# Antibody substitutions at the surface of a YCII-related protein

The target is a YCII-related domain-containing protein from Actinomycetes.

Target sequence: MRYMILISTDADAAKQWDEDPTVFDDAHRRLSIELQRTGELVDGNELDPDDATVIGTHRGQVLSMRGPFTEGVEVVGGYYVVDVAAQERAVEIAGMLAETRFSPVEIRRLMH

Starting Fv, with heavy (HC) and light (LC) chains each numbered sequentially: VH: QVQLVQSGAEVKKPGASVKVSCKASGYTYTRRGRHWVRQAPGQGLEWMGEIYLKAGTTNYNEKFKSRVTMTRDTSTSTVYMELSSLRSEDTAVYYCARTNSHFALALWGQGTTVTVSS VL: DIQMTQSPSSLSASVGDRVTITCRASQGIYNFLAWYQQKPGKAPKLLIYSISKLHTGVPSRFSGSGSGTDFTFTISSLQPEDIATYYCQQQVDYPATFGQGTKLEIK

A model of the two together, with the target as the first chain:
Amino acid sequence: MRYMILISTDADAAKQWDEDPTVFDDAHRRLSIELQRTGELVDGNELDPDDATVIGTHRGQVLSMRGPFTEGVEVVGGYYVVDVAAQERAVEIAGMLAETRFSPVEIRRLMH
Amino acid sequence: QVQLVQSGAEVKKPGASVKVSCKASGYTYTRRGRHWVRQAPGQGLEWMGEIYLKAGTTNYNEKFKSRVTMTRDTSTSTVYMELSSLRSEDTAVYYCARTNSHFALALWGQGTTVTVSS
Amino acid sequence: DIQMTQSPSSLSASVGDRVTITCRASQGIYNFLAWYQQKPGKAPKLLIYSISKLHTGVPSRFSGSGSGTDFTFTISSLQPEDIATYYCQQQVDYPATFGQGTKLEIK
Repeated sequence: MRYMILISTDADAAKQWDEDPTVFDDAHRRLSIELQRTGELVDGNELDPDDATVIGTHRGQVLSMRGPFTEGVEVVGGYYVVDVAAQERAVEIAGMLAETRFSPVEIRRLMH
Repeated sequence: QVQLVQSGAEVKKPGASVKVSCKASGYTYTRRGRHWVRQAPGQGLEWMGEIYLKAGTTNYNEKFKSRVTMTRDTSTSTVYMELSSLRSEDTAVYYCARTNSHFALALWGQGTTVTVSS
Repeated sequence: DIQMTQSPSSLSASVGDRVTITCRASQGIYNFLAWYQQKPGKAPKLLIYSISKLHTGVPSRFSGSGSGTDFTFTISSLQPEDIATYYCQQQVDYPATFGQGTKLEIK
């Protein structure tokens, strides 16, 4: 079963990252090693929280907006895609992330 | 567009110190470490260490740890590498670089030539 | 320290040839492997990261493969602008060591 692990960030998490970035880098490196050892890693990447564009429509008109990072507003800052035996393993994997201590980490099953 | 711009070439005598700067222009992701890599004439690439801009946290290659100091100025998005007790073997081009999210050095400065001669 | 050994140290090939360079780590490095191109007088340029992922703007004739300790960099059809020295690098552990380089020349 494949799950997407969505890593959110906000002002508090960003501050913690800035104060001790090696903790976050070390956790991501260790998780990547674990998932490669078990064959569970499908993909992962960091997303630029300051380079977001929102596209929508209103009465048939396409609208687009750049979404700035603001304090107190959660933004998806990264993701993993994992191939695991059960959801409980995806939860365990999310728990290895340093971000989980400071902001939500959301897990969604891929339908295909 | 993000660029890393380094200070100009230096000529030094043995026993002196050199301090090379690396300024990020354009928008720079502050979470990525700034790395230093050197290359002696006709030789390969040698990783020296890294520094994180905001935290000031450093990781040095043990080979250089007694002689290298990396510092930063967050207001100018600039990092510095200072190498002391210079020897002729320290003649090299010194590069700064920044990683992507997979720890590969995706962005490089133009390099700074340091010549150590008696 | 993790030793990275490239082979060959230099090679000559003709335009249109398939070129293969190997990189061997002294211990397992998982997918923490990158390939760089350096032209004379220029800074290195990232080509491939995580063994096989092309960096933005890198032509598709460049590719990477391998696992464990043995990795391969391939140029499917050599072009004149590919004259350079190529380096592998591991990023699994400090210091983030490079291979000694492979100098590629056109016949």

All structures and binding outcomes here are computed predictions, not laboratory measurements.

## Aromatic contacts with the target helices

Step 1, HC Tyr52Trp with LC Phe32Tyr, probably gives a far worse binder than the starting design. HC Tyr52 originally lies against target Pro21 and Thr22 and hydrogen-bonds to Asp25, while LC Phe32 rests on target Arg29 and Ile33. The variant has no reliable pose, and the two effects cannot be separated.

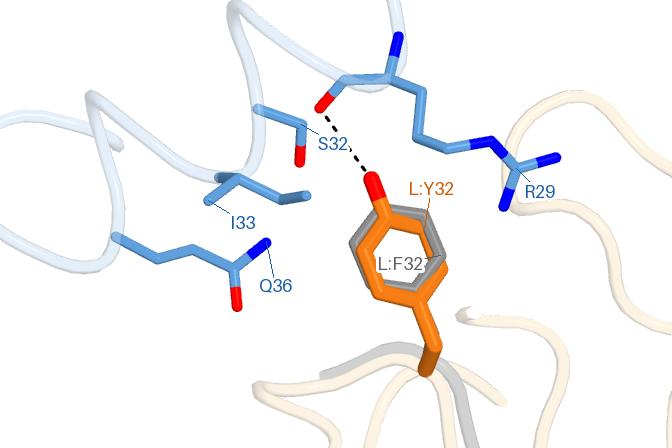
LC Phe32Tyr near target Arg29, Ser32, Ile33 and Gln36, with the old side chain gray, the new one orange and target residues blue. The close-ups each come from a single predicted structure, whose polar contacts are dashed; the text counts only contacts that most of the models share.

In step 2, the LC Phe32Asp form is predicted to perform far worse against the target than the starting design. No dependable pose emerges. Aspartate could in principle pair with target Arg29, but it probably cannot replace the ring's nonpolar contact with that side chain and Ile33.

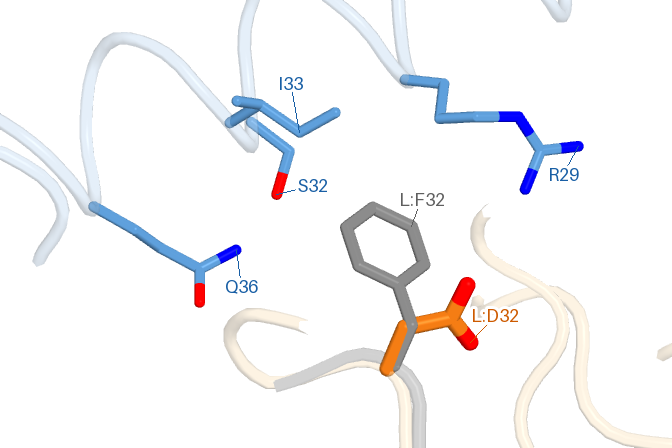
LC Phe32Asp, laid onto the earlier pose, near target Arg29 and Ile33.

Binding-wise, the step 3 variant, HC Tyr29Leu with LC Tyr30Gln, is predicted to be severely impaired. HC Tyr29 only grazes target Asp48 and Pro49, whereas LC Tyr30 covers target Ile33 and Gln36. Losing the latter ring seems the likelier cause, although the new pose is too uncertain to tell.

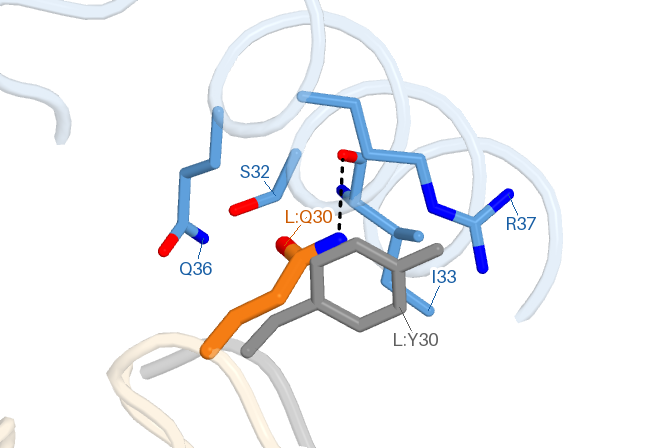
LC Tyr30Gln near target Ile33, Gln36 and Arg37.

## The heavy-chain loops and LC position 91

Step 4 combines HC Tyr27Glu, Arg32Gln, His102Tyr and Phe103Leu, and is probably a far worse binder. The original residues supply, respectively, a hydrogen bond to target Asp50, a salt bridge to Glu46, contacts with Gly44 and Asn45, and packing against Asp25 and Arg29. No credible complex remains. Making the binder more negative beside these acidic residues may contribute.

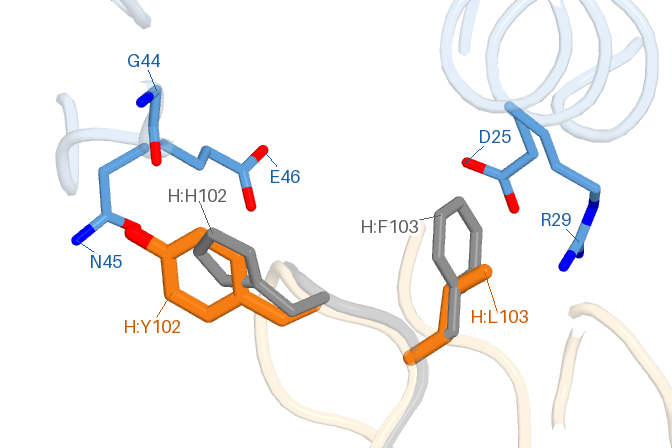
HC His102Tyr and Phe103Leu, laid onto the earlier pose, near target Asp25, Arg29, Gly44 and Asn45.

In step 5, the form with HC Arg32Gly and Ser101Tyr plus LC Phe32Met and Gln91Ser is expected to perform far worse than the starting design. The substitutions remove the salt bridge to target Glu46, the serine hydrogen-bonded to Asn45 and the ring over Ile33. The fate of LC Gln91's backbone hydrogen bond to target Arg29 is unknown, since the binder cannot be placed reliably.

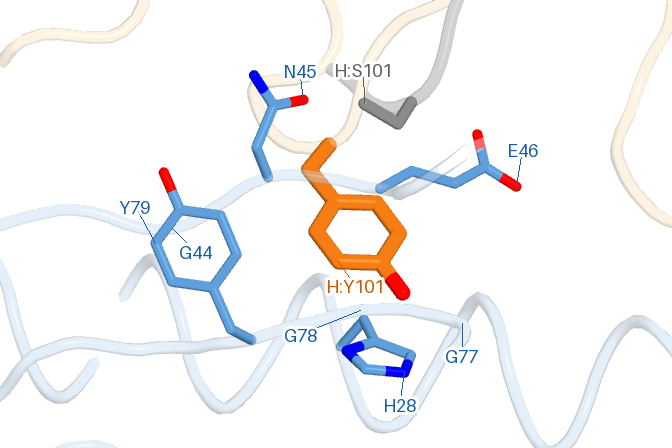
HC Ser101Tyr near target His28, Gly44, Asn45, Glu46 and Tyr79.

For step 6, HC Arg31Phe with Ser101Thr, predicted binding is greatly impaired. HC Arg31 leans on target Trp17, and HC Ser101 hydrogen-bonds to target Asn45. The variant has no trustworthy pose. Lost positive charge or crowding from threonine's methyl group could be responsible.

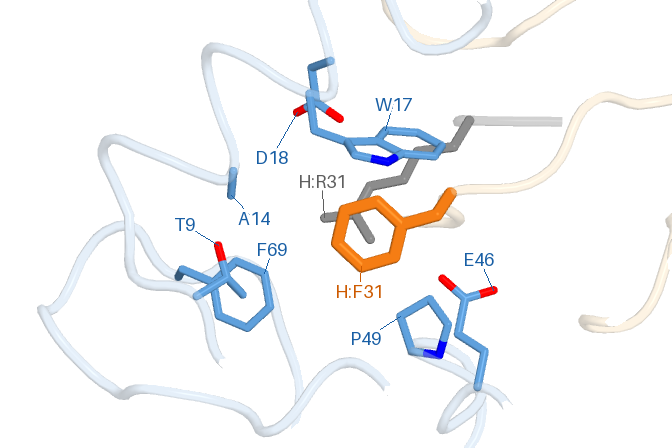
HC Arg31Phe near target Thr9, Trp17, Asp18 and Glu46.

Step 7, LC Gln91Ser alone, is probably a better binder and becomes the best design so far. The hydrogen bond to target Arg29 persists because it uses the binder's backbone. The contacts do not explain the gain, though a smaller side chain may let the loop settle more easily. The result suggests that the loss in step 5 comes from the other substitutions.

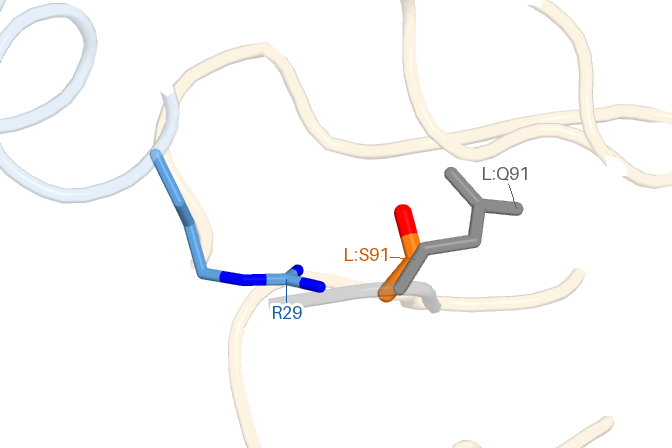
LC Gln91Ser beside target Arg29.

## CDR-H2 and the surrounding loops

In step 8, the form with HC Tyr27Ser, Tyr29Phe and Tyr52Arg plus LC Tyr94Trp is predicted to perform on a par with the best design so far, and is not kept. Three replaced tyrosines have only marginal contacts, and their successors have no steady ones. HC Arg52 still touches target Thr22 and trades the Pro21 and Asp25 contacts for a salt bridge to Asp26.

The pose shifts. HC Arg31 leaves target Trp17 for Pro21 and the Asp18 backbone, HC Arg32 also reaches Pro21, and HC Lys54 loses its hold on Asp18. The gains and losses appear to cancel.

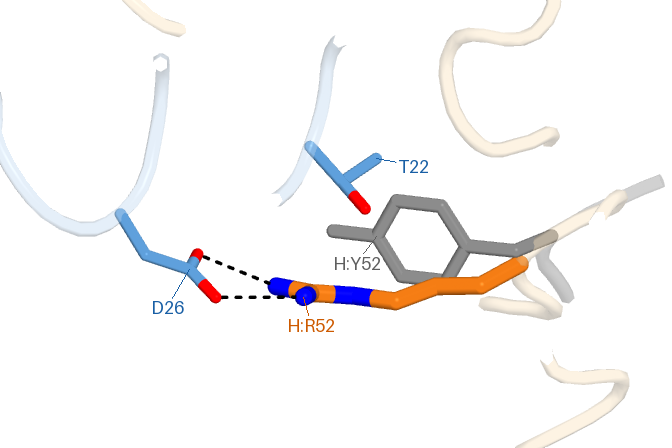
HC Tyr52Arg near target Thr22 and Asp26, with the old binder laid onto the new pose.

Binding-wise, the step 9 variant, HC Arg32His and Tyr52Trp with LC Lys53Arg and Tyr94Gln, is predicted to be improved, and all four substitutions are carried forward. HC His32 hydrogen-bonds to target Glu46, replacing arginine's salt bridges to Asp25 and Glu46. HC Trp52 gives up the hydrogen bond to target Asp25 but spreads across Pro21, Thr22 and Asp25. LC Arg53 preserves the salt bridge to target Asp43, and LC Gln94 loses a faint contact with Arg29.

Elsewhere, HC Arg31 gains a hydrogen bond to target Thr9, and HC Phe103 leaves Asp25. No single substitution can be credited, but HC Trp52, also present in step 1, is evidently tolerated in this combination.

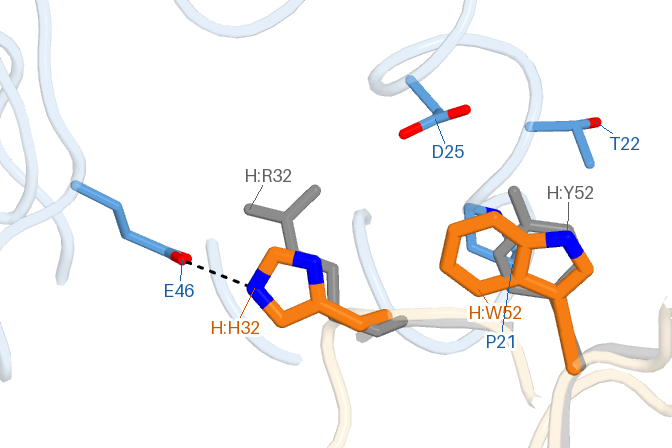
HC Tyr52Trp and Arg32His with target Pro21, Thr22, Asp25 and Glu46.

## The light-chain face around target Arg29 and Ile33

Step 10, LC Ser91Pro, probably yields a far worse binder than the best design so far, with no reliable pose. Proline restricts backbone geometry, so it may distort the loop that hydrogen-bonds to target Arg29.

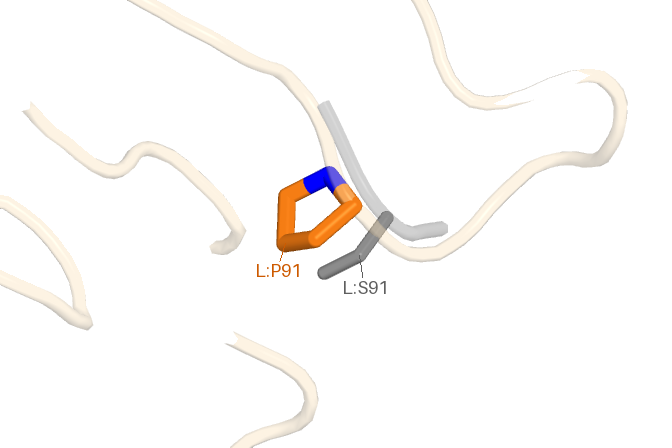
LC Ser91Pro, with no target residue close enough to be drawn.

In step 11, the form with HC Tyr27Pro and Tyr29Phe plus LC Tyr30Ile and Ser91Arg is expected to perform far worse. In the best design so far, the two HC tyrosines hydrogen-bond to target Asp50 and Glu46, and LC Tyr30 spans Ile33, Gln36 and Arg37. The variant discards both HC hydroxyls and the LC ring, and adds a positive charge near target Arg29. Its pose is too uncertain to apportion the loss.

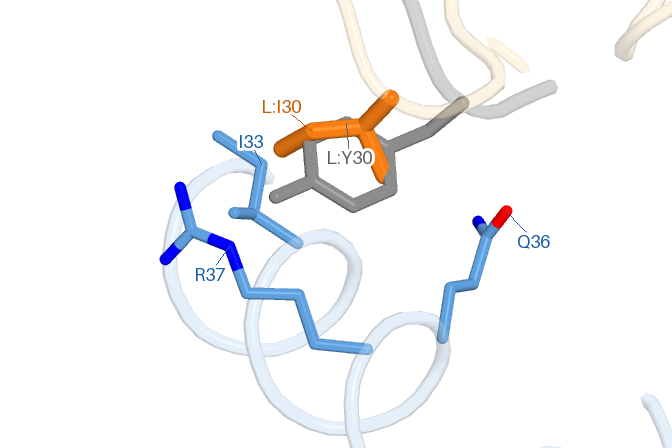
LC Tyr30Ile near target Ile33, Gln36 and Arg37.

Predicted binding of the step 12 variant, HC Arg31Asn and Trp52Tyr with LC Phe32Tyr and Ser91Phe, is severely impaired. Many contacts survive: HC Asn31 touches target Trp17, LC Tyr32 covers Arg29 and Ile33, and LC Phe91 keeps the backbone bond to Arg29. HC Tyr52 resumes its original contacts, and HC Phe103 regains target Asp25.

However, the bond from HC position 31 to target Thr9 disappears, HC Tyr29 releases Glu46, and LC Tyr30 leaves Arg37. These losses may explain only part of so large a decline.

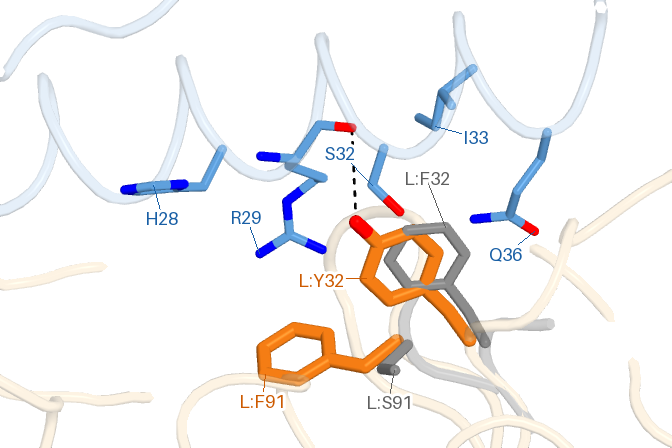
LC Phe32Tyr and Ser91Phe near target His28, Arg29, Ser32 and Ile33.

Step 13 combines HC Thr30Arg and Asn59Trp with LC Tyr30Ile and Phe32Lys, and is probably a far worse binder. The original HC residues only brush target Asp18 and Thr22, whereas both LC rings cover Ile33. Removing those rings and placing lysine near target Arg29 plausibly explains why no dependable pose is found.

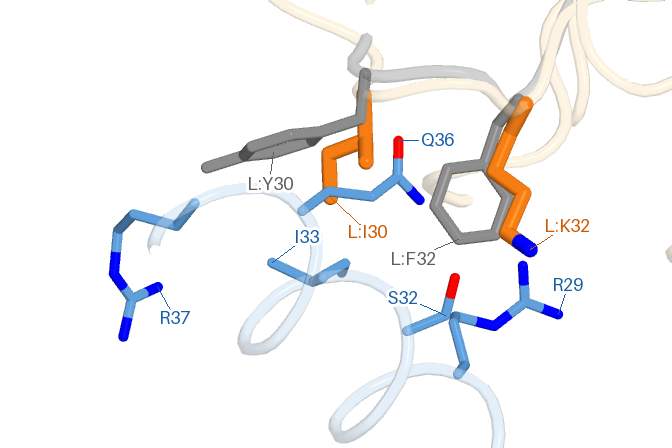
LC Phe32Lys and Tyr30Ile, laid onto the earlier pose, near target Arg29, Ile33 and Gln36.

## The heavy-chain face around target Asp25 and Glu46

In step 14, the HC Gly33Pro and Thr99Arg form is predicted to perform better than the best design so far, and replaces it. Neither original residue contacts the target steadily. HC Arg99 forms a salt bridge to target Asp25, despite the like charge of nearby Arg29. HC Pro33 makes no steady contact but might stiffen its loop. The bridge is a plausible source of the gain, although it is not tested alone.

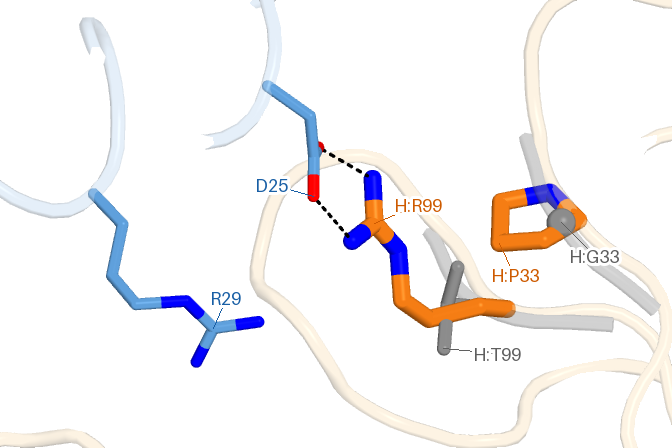
HC Thr99Arg and Gly33Pro with target Asp25 and Arg29.

Binding-wise, the step 15 variant, HC Arg31Asp with LC Tyr30Trp, is expected to be greatly impaired. HC Asp31 loses the contact with target Trp17, perhaps repelled by the acidic surroundings. LC Trp30 keeps target Gln36 but not Ile33 or Arg37, suggesting that a larger ring does not guarantee wider coverage. The pose shifts, and HC Tyr29 detaches from target Glu46.

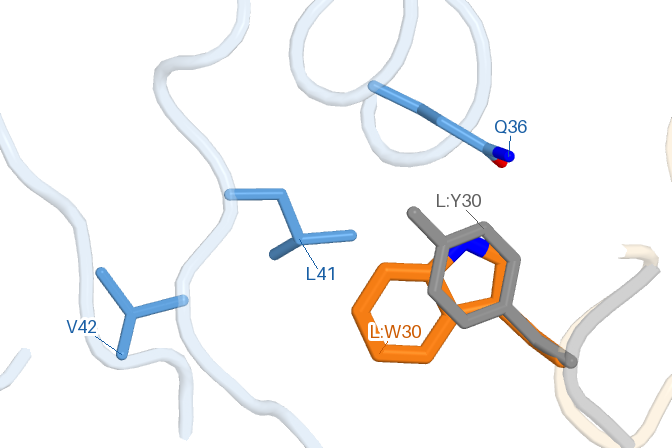
LC Tyr30Trp near target Gln36, Leu41 and Val42, with the old binder laid onto the new pose.

Step 16, HC Tyr29Met with Arg99Asp, is probably a worse binder and is not kept. HC Met29 loses tyrosine's hydrogen bond and packing with target Glu46. HC Asp99 forfeits the bridge to target Asp25 without gaining one to Arg29. Either loss could account for the decline.

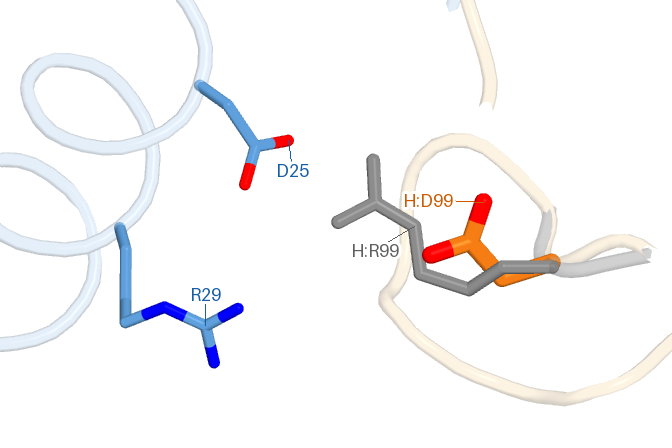
HC Arg99Asp near target Asp25 and Arg29.

## The whole interface

The overall best is the step 14 design, predicted to bind far better than the start, with a confidently modelled interface. It carries HC Arg32His, Gly33Pro, Tyr52Trp and Thr99Arg, and LC Lys53Arg, Gln91Ser and Tyr94Gln.

Final sequence: VH: QVQLVQSGAEVKKPGASVKVSCKASGYTYTRHPRHWVRQAPGQGLEWMGEIWLKAGTTNYNEKFKSRVTMTRDTSTSTVYMELSSLRSEDTAVYYCARRNSHFALALWGQGTTVTVSS VL: DIQMTQSPSSLSASVGDRVTITCRASQGIYNFLAWYQQKPGKAPKLLIYSISRLHTGVPSRFSGSGSGTDFTFTISSLQPEDIATYYCQQSVDQPATFGQGTKLEIK

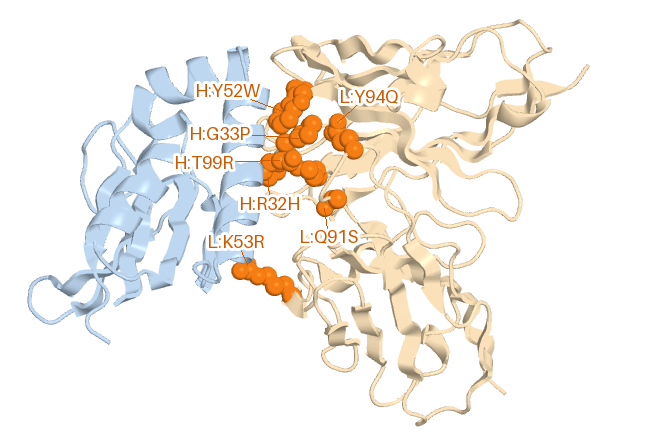
The final complex, with the target pale blue, the binder pale orange and side chains that differ from the start as orange spheres.

The predictions favor aromatic side chains against the target's helices: LC Tyr30 and Phe32 over Ile33, HC Phe103 on Arg29, and HC Trp52 across Pro21, Thr22 and Asp25. HC Arg31 on target Trp17 and LC Asn31 hydrogen-bonded to target Gln36 extend this surface. At LC position 91, whose backbone meets target Arg29, they favor a small serine.

The target's acidic residues are best met, in these models, by cations or hydrogen-bond donors. HC Lys54, HC Arg99 and LC Arg53 pair with target Asp18, Asp25 and Asp43, respectively. HC Tyr29 and His32 engage target Glu46, HC Tyr27 reaches Asp50, and HC His102 bonds to the Gly44 backbone.

The clearest things to avoid, each tested alone, are aspartate at LC position 32 and proline at LC position 91. On the weaker evidence of combined substitutions, the predictions also disfavor replacing LC Tyr30 or HC Arg31, enlarging HC Ser101, and adding negative charge opposite the target's acidic residues.